Target, a polymerase/histidinol phosphatase N-terminal domain-containing protein from Spirochaetales (possibly one domain of it): MIINCDWHIHSCVSPCASLEMSPSAIVKKLQEKNIQLAALTDHNTTKNCPAFAVLCKKAHIAALYGMELQTSEEIHVLCLFSNLQTAMKFGERINTIIPFFQNKPEKYGDQVYVDENDNILGEINKYLQVSASLSIDDTALLVHGLGGLCIPAHVNRSAFSMTSQLGSVVPGEWDALEVMDIPPTYVLSSNLSTKVPLDTLGYPLITSSDAHYLNDIAKRFFNLEIGYNSLYHENGTVNLNTIRRSLKLRPTK

Starting minibinder: QKIKLDDSLTAEELAQIYKGYLNNKEFEKARQTLEFRAEKGKFDDEVLDDLFDIVIQLIKEQKAQ

Computed backbone of the complex, before any changes:
């Protein structure tokens, strides 16, 4: 079967995202857009993943849990888990390796986490959009050791990307690359606005919305071909080995 | 280096197995046992802490090579 995927979505706990991006509003929009496998990926935190899990289950949407991690190189990486408890422990441990800067919601935005009924459970007082003390390569080692997927985000974007920080896609333990467009291009020169094909080094490619507002959900998405009977483990979590096999079938350029 | 684990093993039996590997400092075998256990049920906080410590140790060993 072929399923629609959006694996890059921010919620109201991300300071740059709309406060209207509650997990309940997100899941309602995902349902309206016929997204069947979604991931919640707030900046450096997993705190809204418990509400997302409850709501996705009720909506019959397959869920991945994780974050958009900012590495020490200032690169964004999608860290995705099928096990909620593993994702929550990952979020807890990442919080211990980001520097403390007091958030100022009036300046940077609100960092609010909620339950499935939109009751506010709390705020994260530490500003989230900073680099963790973890390299992109160590991120891949850690995420894979925990059984997750490691996907460098928007690699052809002008900021917080492999190309902006390292000059190109570089070899590493990536399950896929997220790109802004397929086939992916990169702007060589600001003066000429010349677009050239991105060298993806043969990694599978995905696109996702990077949604910060409800109307952005599924503005980009991708299709994944999977066997329906192999999507879930017995415990109801997504079988990431099935996902890895399906990713390898995707375009690489 | 892939270990074989019987599908009939319970979460409690898998916990005994990974702790045995951990006591012997066989960190990759401990990690694989925990990965297999995760497919069968929830982790408690102790098991998650052990998993993280095992993975950190594996990263350190890889970098020392």
């Amino acid at each position: 079967m072929i399923i629609n995927c959006d694996w890059h979505i921010h919620s109201c706990v991300s300071p740059c995202a709309s406060l209207e991006m509650s997990p309940s509003a997100i899941v309602k929009k995902l349902q309206e857009k016929n997204i069947q496998l979604a991931a919640l990926t707030d900046h450096n935190t997993t705190k809204n993943c418990p509400a997302f899990a409850v709501l996705c289950k009720k909506a019959h949407i397959a869920a991945l849990y994780g974050m958009e991690l900012q590495t020490s190189e200032e690169i964004h990486v999608l860290c995705l888990f099928s096990n909620l408890q593993t994702a929550m422990k990952f979020g807890e441990r990442i919080n211990t390796i980001i520097p403390f800067f007091q958030n100022k919601p009036e300046k940077y935005g609100d960092q609010v986490y909620v339950d499935e009924n939109d009751n506010i459970l709390g705020e994260i007082n530490k500003y989230l959009q900073v680099s963790a003390s973890l390299s992109i390569d160590d991120t891949a080692l850690l995420v894979h050791g925990l059984g997750g997927l490691c996907i460098p985000a928007h690699v052809n974007r002008s900021a917080f990307s492999m190309t902006s920080q390292l000059g190109s896609v570089v070899p590493g333990e990536w399950d896929a690359l997220e790109v802004m467009d397929i086939p992916p291009t990169y702007v060589l020169s600001s003066n000429l606005s010349t677009k050239v094909p991105l060298d993806t080094l043969g990694y599978p490619l995905i696109t996702s919305s990077d949604a910060h507002y409800l109307n952005d959900i599924a503005k980009r998405f991708f299709n994944l071909e999977i066997g329906y009977n192999s999507l879930y483990h017995e415990n109801g979590t997504v079988n990431l080995n099935t996902i890895r096999r399906s990713l390898k079938l995707r375009p690489t350029k | 280096q892939k270990i074989k684990l019987d599908d009939s093993l319970t979460a409690e039996e898998l916990a005994q197995i990974y702790k045995g590997y951990l006591n012997n400092k066989e960190f990759e075998k401990a990690r694989q046992t925990l990965e297999f256990r995760a497919e069968k049920g929830k982790f408690d906080d102790e098991v998650l802490d052990d998993l993280f410590d095992i993975v950190i140790q594996l990263i350190k060993e890889q970098k020392a090579q």

Residues numbered up to 65 here belong to the binder, and all higher numbers to the target. The site has a hydrophobic patch formed by Phe90, Leu141, Leu142 and Leu146, beside Gly145. Lys89 and Arg93 supply positive charge, Asp138 supplies negative charge, and polar residues including Gln85, Thr86, His233 and Asn235 complete the surface. The starting binder engages it mainly through helix 3, with some contacts from helix 2.

All structures and binding outcomes described are computed, not measured. Each mutant is made from and compared with the template, the best design up to that point.

## Mutant 1

Glu39Lys/Leu51Phe/Ile59Val/Lys63Arg changes four contacts. Glu39 touches His233 and Asn235, Leu51 rests on Leu146, Ile59 meets Leu141 and Leu142, and Lys63 pairs with Asp138. With these mutations, predicted binding weakens sharply. No reliable binding mode emerges, so the cause cannot be located.

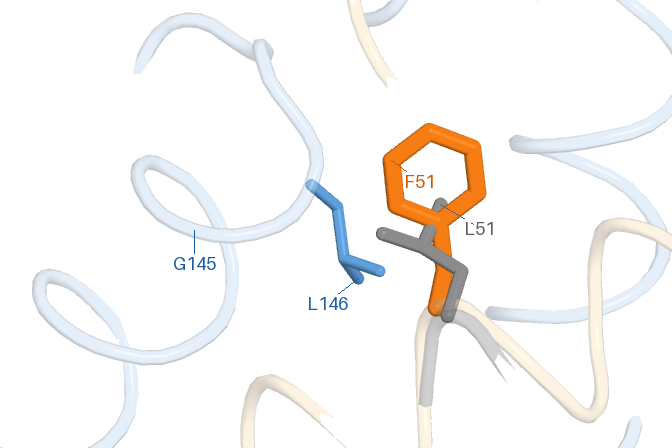
Leu51Phe near Gly145 and Leu146, overlaid on the template's pose, with the old side chain gray, the new one orange and target residues blue. These views use one predicted model apiece and draw its polar contacts as dashes; some don't hold up in repeat predictions, and the text doesn't count them.

## Mutant 2

Ala38Ser/Ile59Val alters helix 2, where Ala38 makes a backbone hydrogen bond to Asn235, and shortens the helix 3 residue against Leu141 and Leu142. The prediction is a regression from the template. Ser38 only grazes Asn235, and Val59 meets Asp138 and Leu141. Both Val59 and Phe52 lose Leu142, suggesting looser hydrophobic packing.

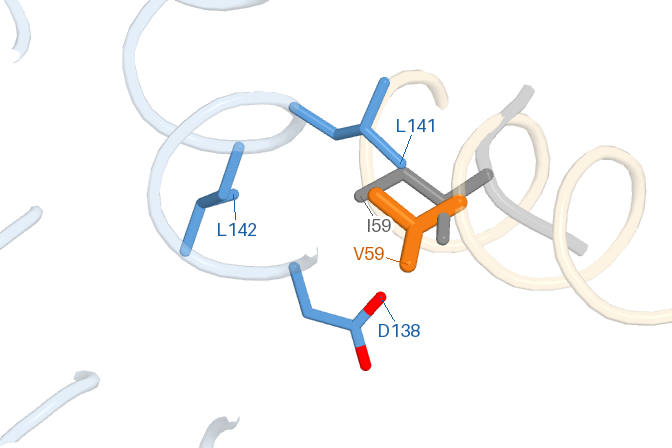
Ile59Val with Asp138, Leu141 and Leu142.

## Mutant 3

Glu39Met/Asp49Glu/Leu51Ala/Asp53Glu replaces the contacts of Glu39 with His233 and Asn235 and of Leu51 with Leu146. It also lengthens Asp49, which pairs with Lys89 and Arg93, and Asp53, which pairs with Arg93. The computed verdict is a loss. The pose shifts, bringing Met39 to Asn241 and Arg244. Glu49 keeps only Arg93 and Glu53 has no stable partner, so reach may matter as well as charge.

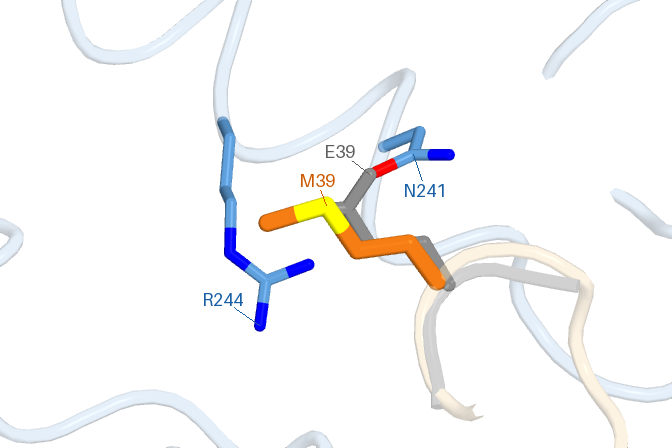
Glu39Met with Asn241 and Arg244, the old binder overlaid on the new pose.

## Mutant 4

Glu39Thr/Asp49Tyr/Phe52Tyr/Gln62Trp changes Glu39 and the salt-bridging Asp49 again, along with Gln62, which touches Leu141. Phe52 lies among Lys89, Phe90, Arg93, Leu142 and Leu146. When these are applied, contact with the target should weaken greatly. The mutant has no dependable pose. Losing a charge and pushing a hydroxyl into a hydrophobic patch are both plausible causes.

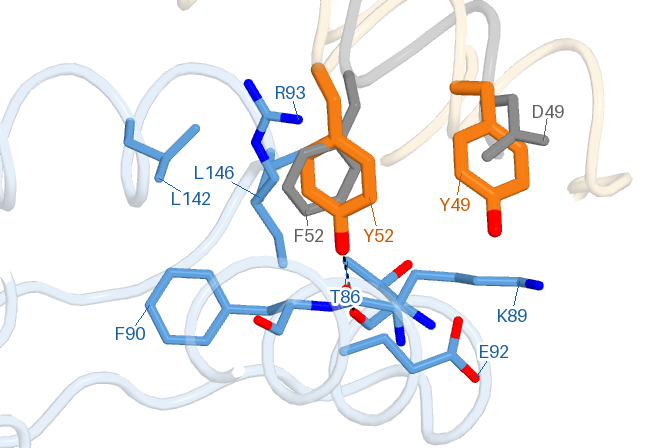
Phe52Tyr and Asp49Tyr with target residues including Lys89, Phe90, Arg93, Leu142 and Leu146.

## Mutant 5

Glu35Asp/Ala38Leu affects helix 2, where Glu35 has no stable contact and the Ala38 backbone bonds to Asn235. Predicted binding improves, and this mutant becomes the template. Neither new residue holds a steady contact, but Arg31 now hydrogen-bonds to the Gly145 backbone and Phe43 reaches Asn83. The benefit may be indirect, through a small change in seating.

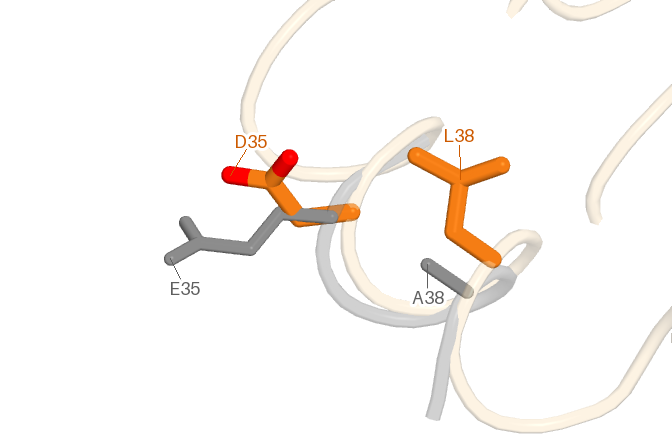
Ala38Leu and Glu35Asp, the old binder overlaid on the new pose, with no target residue close enough to draw.

## Mutant 6

Asp49Tyr/Leu51Lys/Phe52Gln/Ile59Asn removes the acid facing Lys89 and Arg93 and puts polar groups at three helix 3 positions that cover the target's leucines. The verdict is a large predicted loss. No convincing complex forms, probably because much of the hydrophobic face disappears along with the salt bridges.

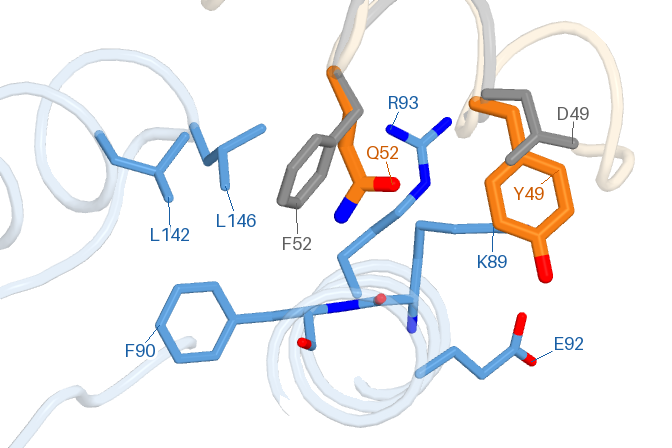
Phe52Gln and Asp49Tyr overlaid on the template's pose, near target residues including Lys89, Phe90, Arg93 and Leu146.

## Mutant 7

Asn23Gly/Arg37Met/Lys60Arg/Lys63Asn changes three residues without stable target contacts, plus Lys63, the salt-bridge partner of Asp138. With this set, contact with the target should strengthen, and the mutations are carried forward. Asn63 hydrogen-bonds to Asp138, while the other three stay off the interface. Tyr18 takes over the Gly145 backbone bond from Arg31, Leu34 replaces Leu51 on Leu146, and Asp35 bonds to Asn241. This broader involvement of helices 1 and 2 may explain the gain.

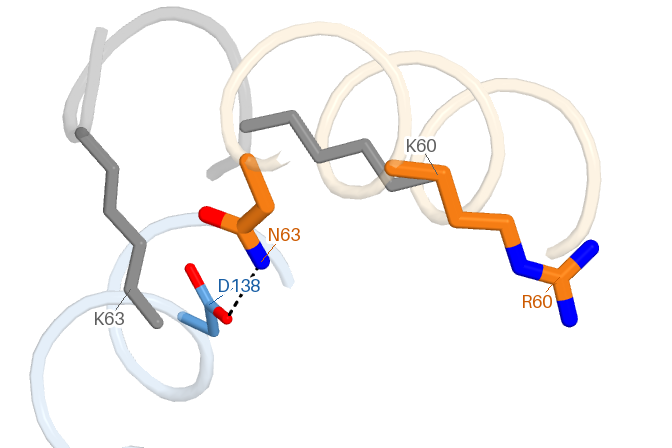
Lys63Asn and Lys60Arg with Asp138, the old binder overlaid on the new pose.

## Mutant 8

Asp35Glu/Asp44Asn/Asp49Ser/Arg60Lys alters the partner of Asn241 (Asp35), the partner of Lys89 and Arg93 (Asp49), and two residues without lasting contacts. Modelled binding falls below the template's. Glu35 merely brushes Gly147, Ser49 hydrogen-bonds only to Lys89, and the Tyr18 and Leu34 contacts disappear. Removing the acid at 49 avoids a like charge at nearby Glu92, but the lost contacts apparently count for more.

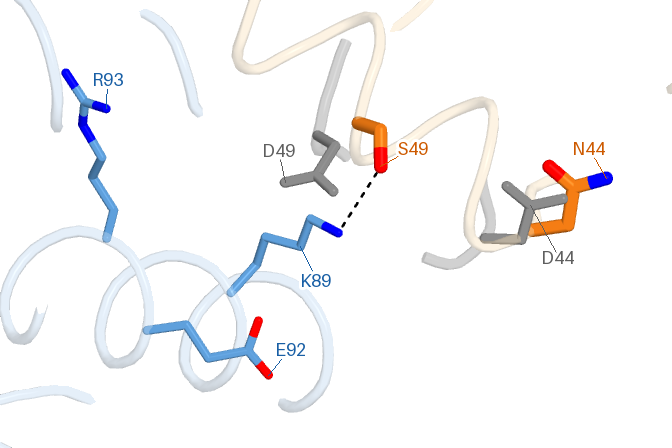
Asp49Ser and Asp44Asn with Lys89, Glu92 and Arg93.

## Mutant 9

Leu22Phe/Thr33Val/Ile54His/Leu58Phe spans all three helices, at positions that have no steady contact with the target. The computed verdict is a large gain, making this the new template. Phe22 settles on Gly145 and Phe58 on Leu141, while Val33 and His54 form no stable contacts. Glycine has no side chain and leaves room for a flat ring. The two rings probably extend the hydrophobic interface, though neither is tested alone.

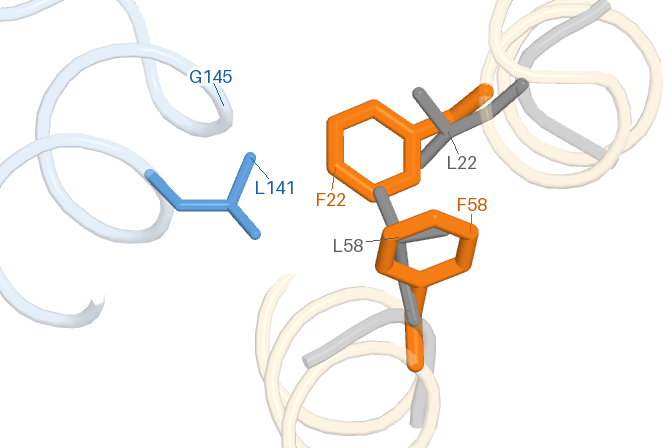
Leu22Phe and Leu58Phe with Leu141 and Gly145.

## Mutant 10

Asp49Arg/Asn63Glu reverses the charge facing Lys89 and Arg93 and makes the hydrogen-bond partner of Asp138 acidic. When both are applied, contact with the target should weaken markedly. Arg49 finds no steady partner, and Glu63 sits near Asp138. Each mutation sets like charges against each other, so either could contribute.

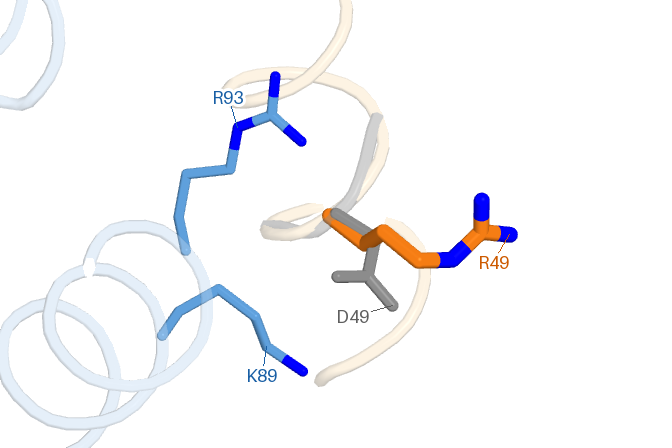
Asp49Arg with Lys89 and Arg93.

## Mutant 11

Asp35Asn/Phe52Gln neutralizes the partner of Asn241 and replaces the ring lying among Thr86, Lys89, Phe90, Arg93, Leu142 and Leu146. A steep regression from the template is predicted. Asn35 hardly reaches Asn241. Gln52 bonds to the Lys89 backbone and touches Arg93 and Leu146, but leaves Phe90 and Leu142. The Asp45–Lys89 and Asp49–Arg93 salt bridges also break, suggesting that the ring helps position its charged neighbors.

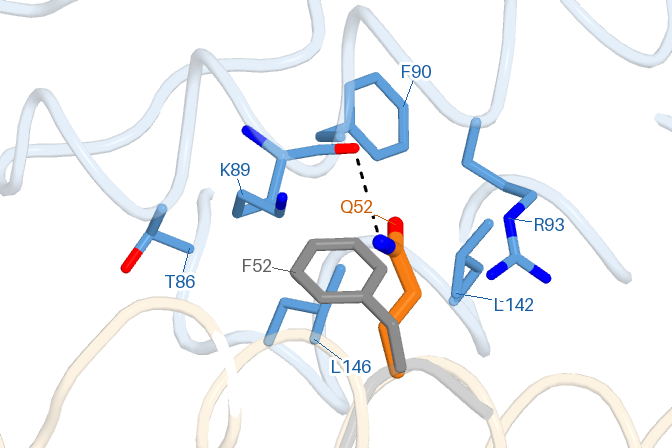
Phe52Gln with Thr86, Lys89, Phe90, Arg93, Leu142 and Leu146.

## Mutant 12

Asp49Asn/Val55Glu takes the charge from the partner of Lys89 and Arg93 and adds one where Val55 rests on Leu142 and Leu146. The result is a heavy predicted loss. Asn49 keeps both partners, but through hydrogen bonds instead of salt bridges. Glu55 lies against Gly145 and Leu146, a nonpolar setting that is likely costly for a carboxylate.

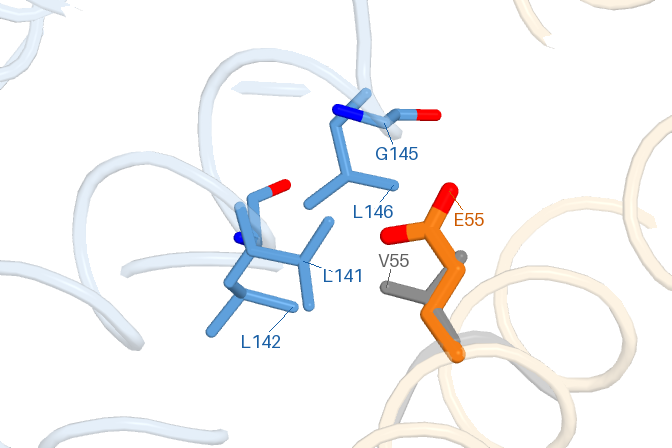
Val55Glu with Leu141, Leu142, Gly145 and Leu146.

## Mutant 13

Arg31Lys/Leu38Ala/Leu48Asn/Asp53Ser alters four interface residues. In this template Arg31 lies near the like-charged Arg244, Leu38 touches Asn83 and bonds through its backbone to Asn235, Leu48 rests on Gln85, and Asp53 pairs with Arg93. With these mutations, binding is expected to weaken substantially. Lys31 stays by Arg244, Ala38 only skims His233, and Ser53 loses Arg93. Asn48 bonds to Thr86, which seems poor compensation for the lost packing and salt bridges, including Asp45–Lys89.

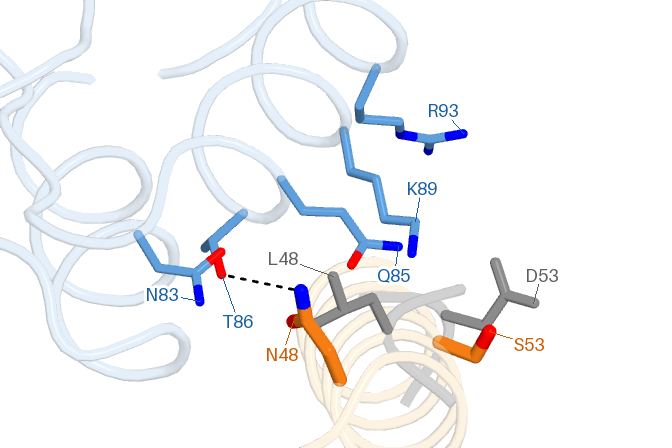
Leu48Asn and Asp53Ser with Asn83, Gln85, Thr86, Lys89 and Arg93.

## Mutant 14

Leu51Ile/Val55Trp/Ile56Leu/Phe58Leu reshapes helix 3 while keeping it hydrophobic. Leu51 grazes Leu146, Val55 meets Leu142 and Leu146, Ile56 leans on Arg93, and Phe58 covers Leu141. The mutant falls far behind the template in predicted binding. Trp55 contacts Leu141, Leu142 and Gly145, but Leu58 loses Leu141, Leu56 scarcely reaches Arg93, and Ile59 leaves Leu142. The bulky indole may displace its neighbors, and the shorter reach of Leu58 may add to the cost.

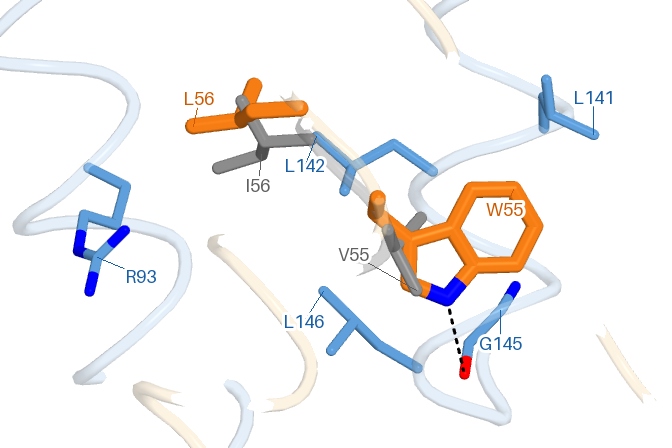
Val55Trp and Ile56Leu with Arg93, Leu141, Leu142, Gly145 and Leu146.

## Mutant 15

Arg31Ala/Leu48Gln/Leu51Arg/Ile59Val removes the positive charge near Arg244 and changes the residues touching Gln85 (Leu48), Leu146 (Leu51, lightly), and Asp138, Leu141 and Leu142 (Ile59). The computed verdict is a large loss. Ala31 and Gln48 make no stable contacts, Arg51 bonds to the Gly145 backbone, and Val59 keeps both leucines. The Phe43–Gln85 and Asp45–Lys89 contacts vanish, suggesting that the start of helix 3 loosens.

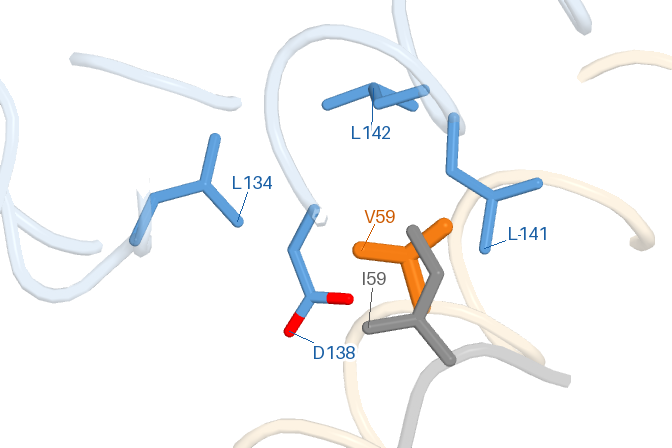
Ile59Val with Leu134, Asp138, Leu141 and Leu142.

## Mutant 16

Phe43Ile/Asn63Glu changes a loop residue resting on Gln85 and the hydrogen-bond partner of Asp138. When these are applied, contact with the target should persist about unchanged, and the template is kept. Ile43 makes only glancing contacts with Asn83 and Gln85, and Glu63 again lies near Asp138. Tolerance of Glu63 here points to Asp49Arg as the likelier cause of the loss in mutant 10.

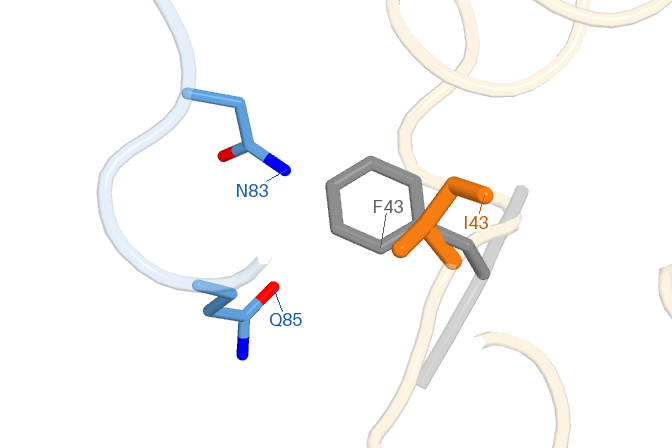
Phe43Ile with Asn83 and Gln85.

## Mutant 17

Tyr18His/Arg31Ser/Leu48Ser/Asp53Gln replaces the residues facing the Gly145 backbone, Arg244, Gln85 and Arg93, respectively. The prediction is a severe regression. His18 preserves the backbone bond, Ser31 bonds to Arg244, and helix 2 gains contacts with Glu173, His233 and Lys248. However, Ser48 moves to Lys89, Gln53 loses Arg93, and Asp49 gives up some contact with both. The additions apparently cannot offset a weaker hold by helix 3.

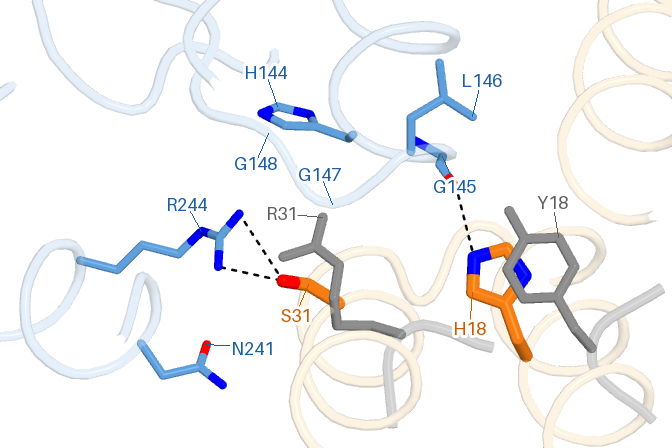
Arg31Ser and Tyr18His with target residues including Gly145, Leu146, Asn241 and Arg244.

## Mutant 18

Leu38Phe/Glu39Asp enlarges the residue touching Asn83 and Asn235 and shortens the acid near the like-charged Glu234. The predicted verdict is neutral, so the template stands. Phe38 keeps the backbone bond to Asn235 without packing on Asn83, and Asp39 lightly touches His233 and Asn235. This edge of the interface appears to allow some variation.

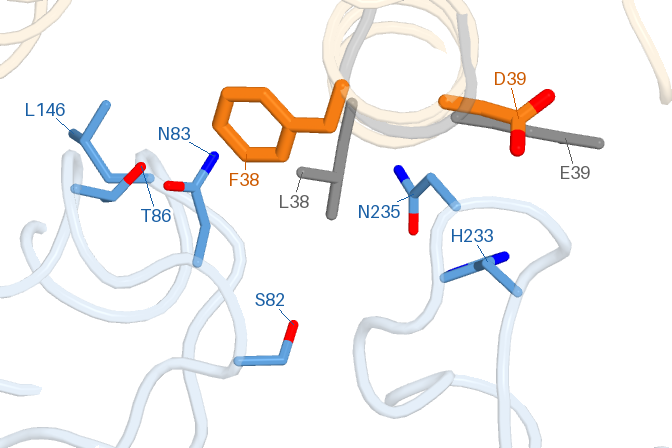
Leu38Phe and Glu39Asp with target residues including Asn83, His233 and Asn235.

## Best design and target preferences

The best design is mutant 9, which also carries the mutations of mutants 5 and 7. It has a confidently modelled interface and is predicted to bind far better than the starting design.

Final sequence: QKIKLDDSLTAEELAQIYKGYFGNKEFEKARQVLDFMLEKGKFDDEVLDDLFDHVIQFIREQNAQ

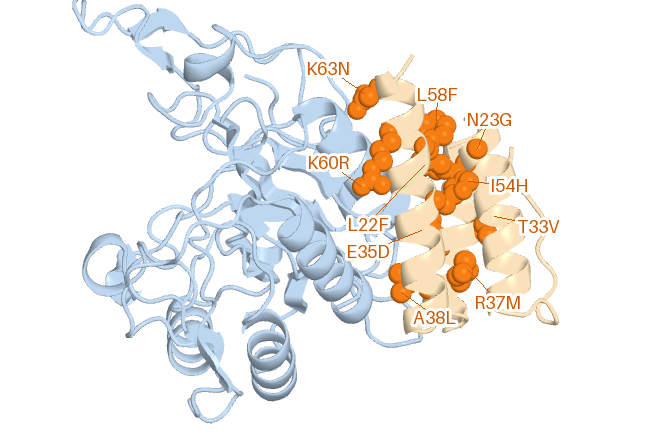
The final complex, with the target pale blue, the binder pale orange and side chains that differ from the start as orange spheres.

Because every mutant combines mutations, preferences at single positions are inferences. The predictions favor a closely fitted hydrophobic face on helix 3: an aromatic Phe52 against Phe90, Leu142 and Leu146, a compact Val55, and a full-length Ile59 on Leu141 and Leu142. They also favor widening that face with rings at 22 and 58, over Gly145 and Leu141. Tyr18 and Asp35 add hydrogen bonds to the Gly145 backbone and Asn241.

Beside this face, the predictions favor short acids, with Asp45, Asp49 and Asp53 pairing with Lys89 and Arg93, and a nonpolar Leu48 against Gln85. Peripheral positions 38, 39, 43 and 63 accept some substitutions with little predicted effect.

The changes to avoid are those that accompany predicted losses: polar groups at 48 or 52, charge or bulk at 55, shortening at 59, and replacement of Asp49 or Asp53, especially a positive charge at 49. New contacts at the rim are not predicted to make up for disturbing the hydrophobic center and its adjoining salt bridges.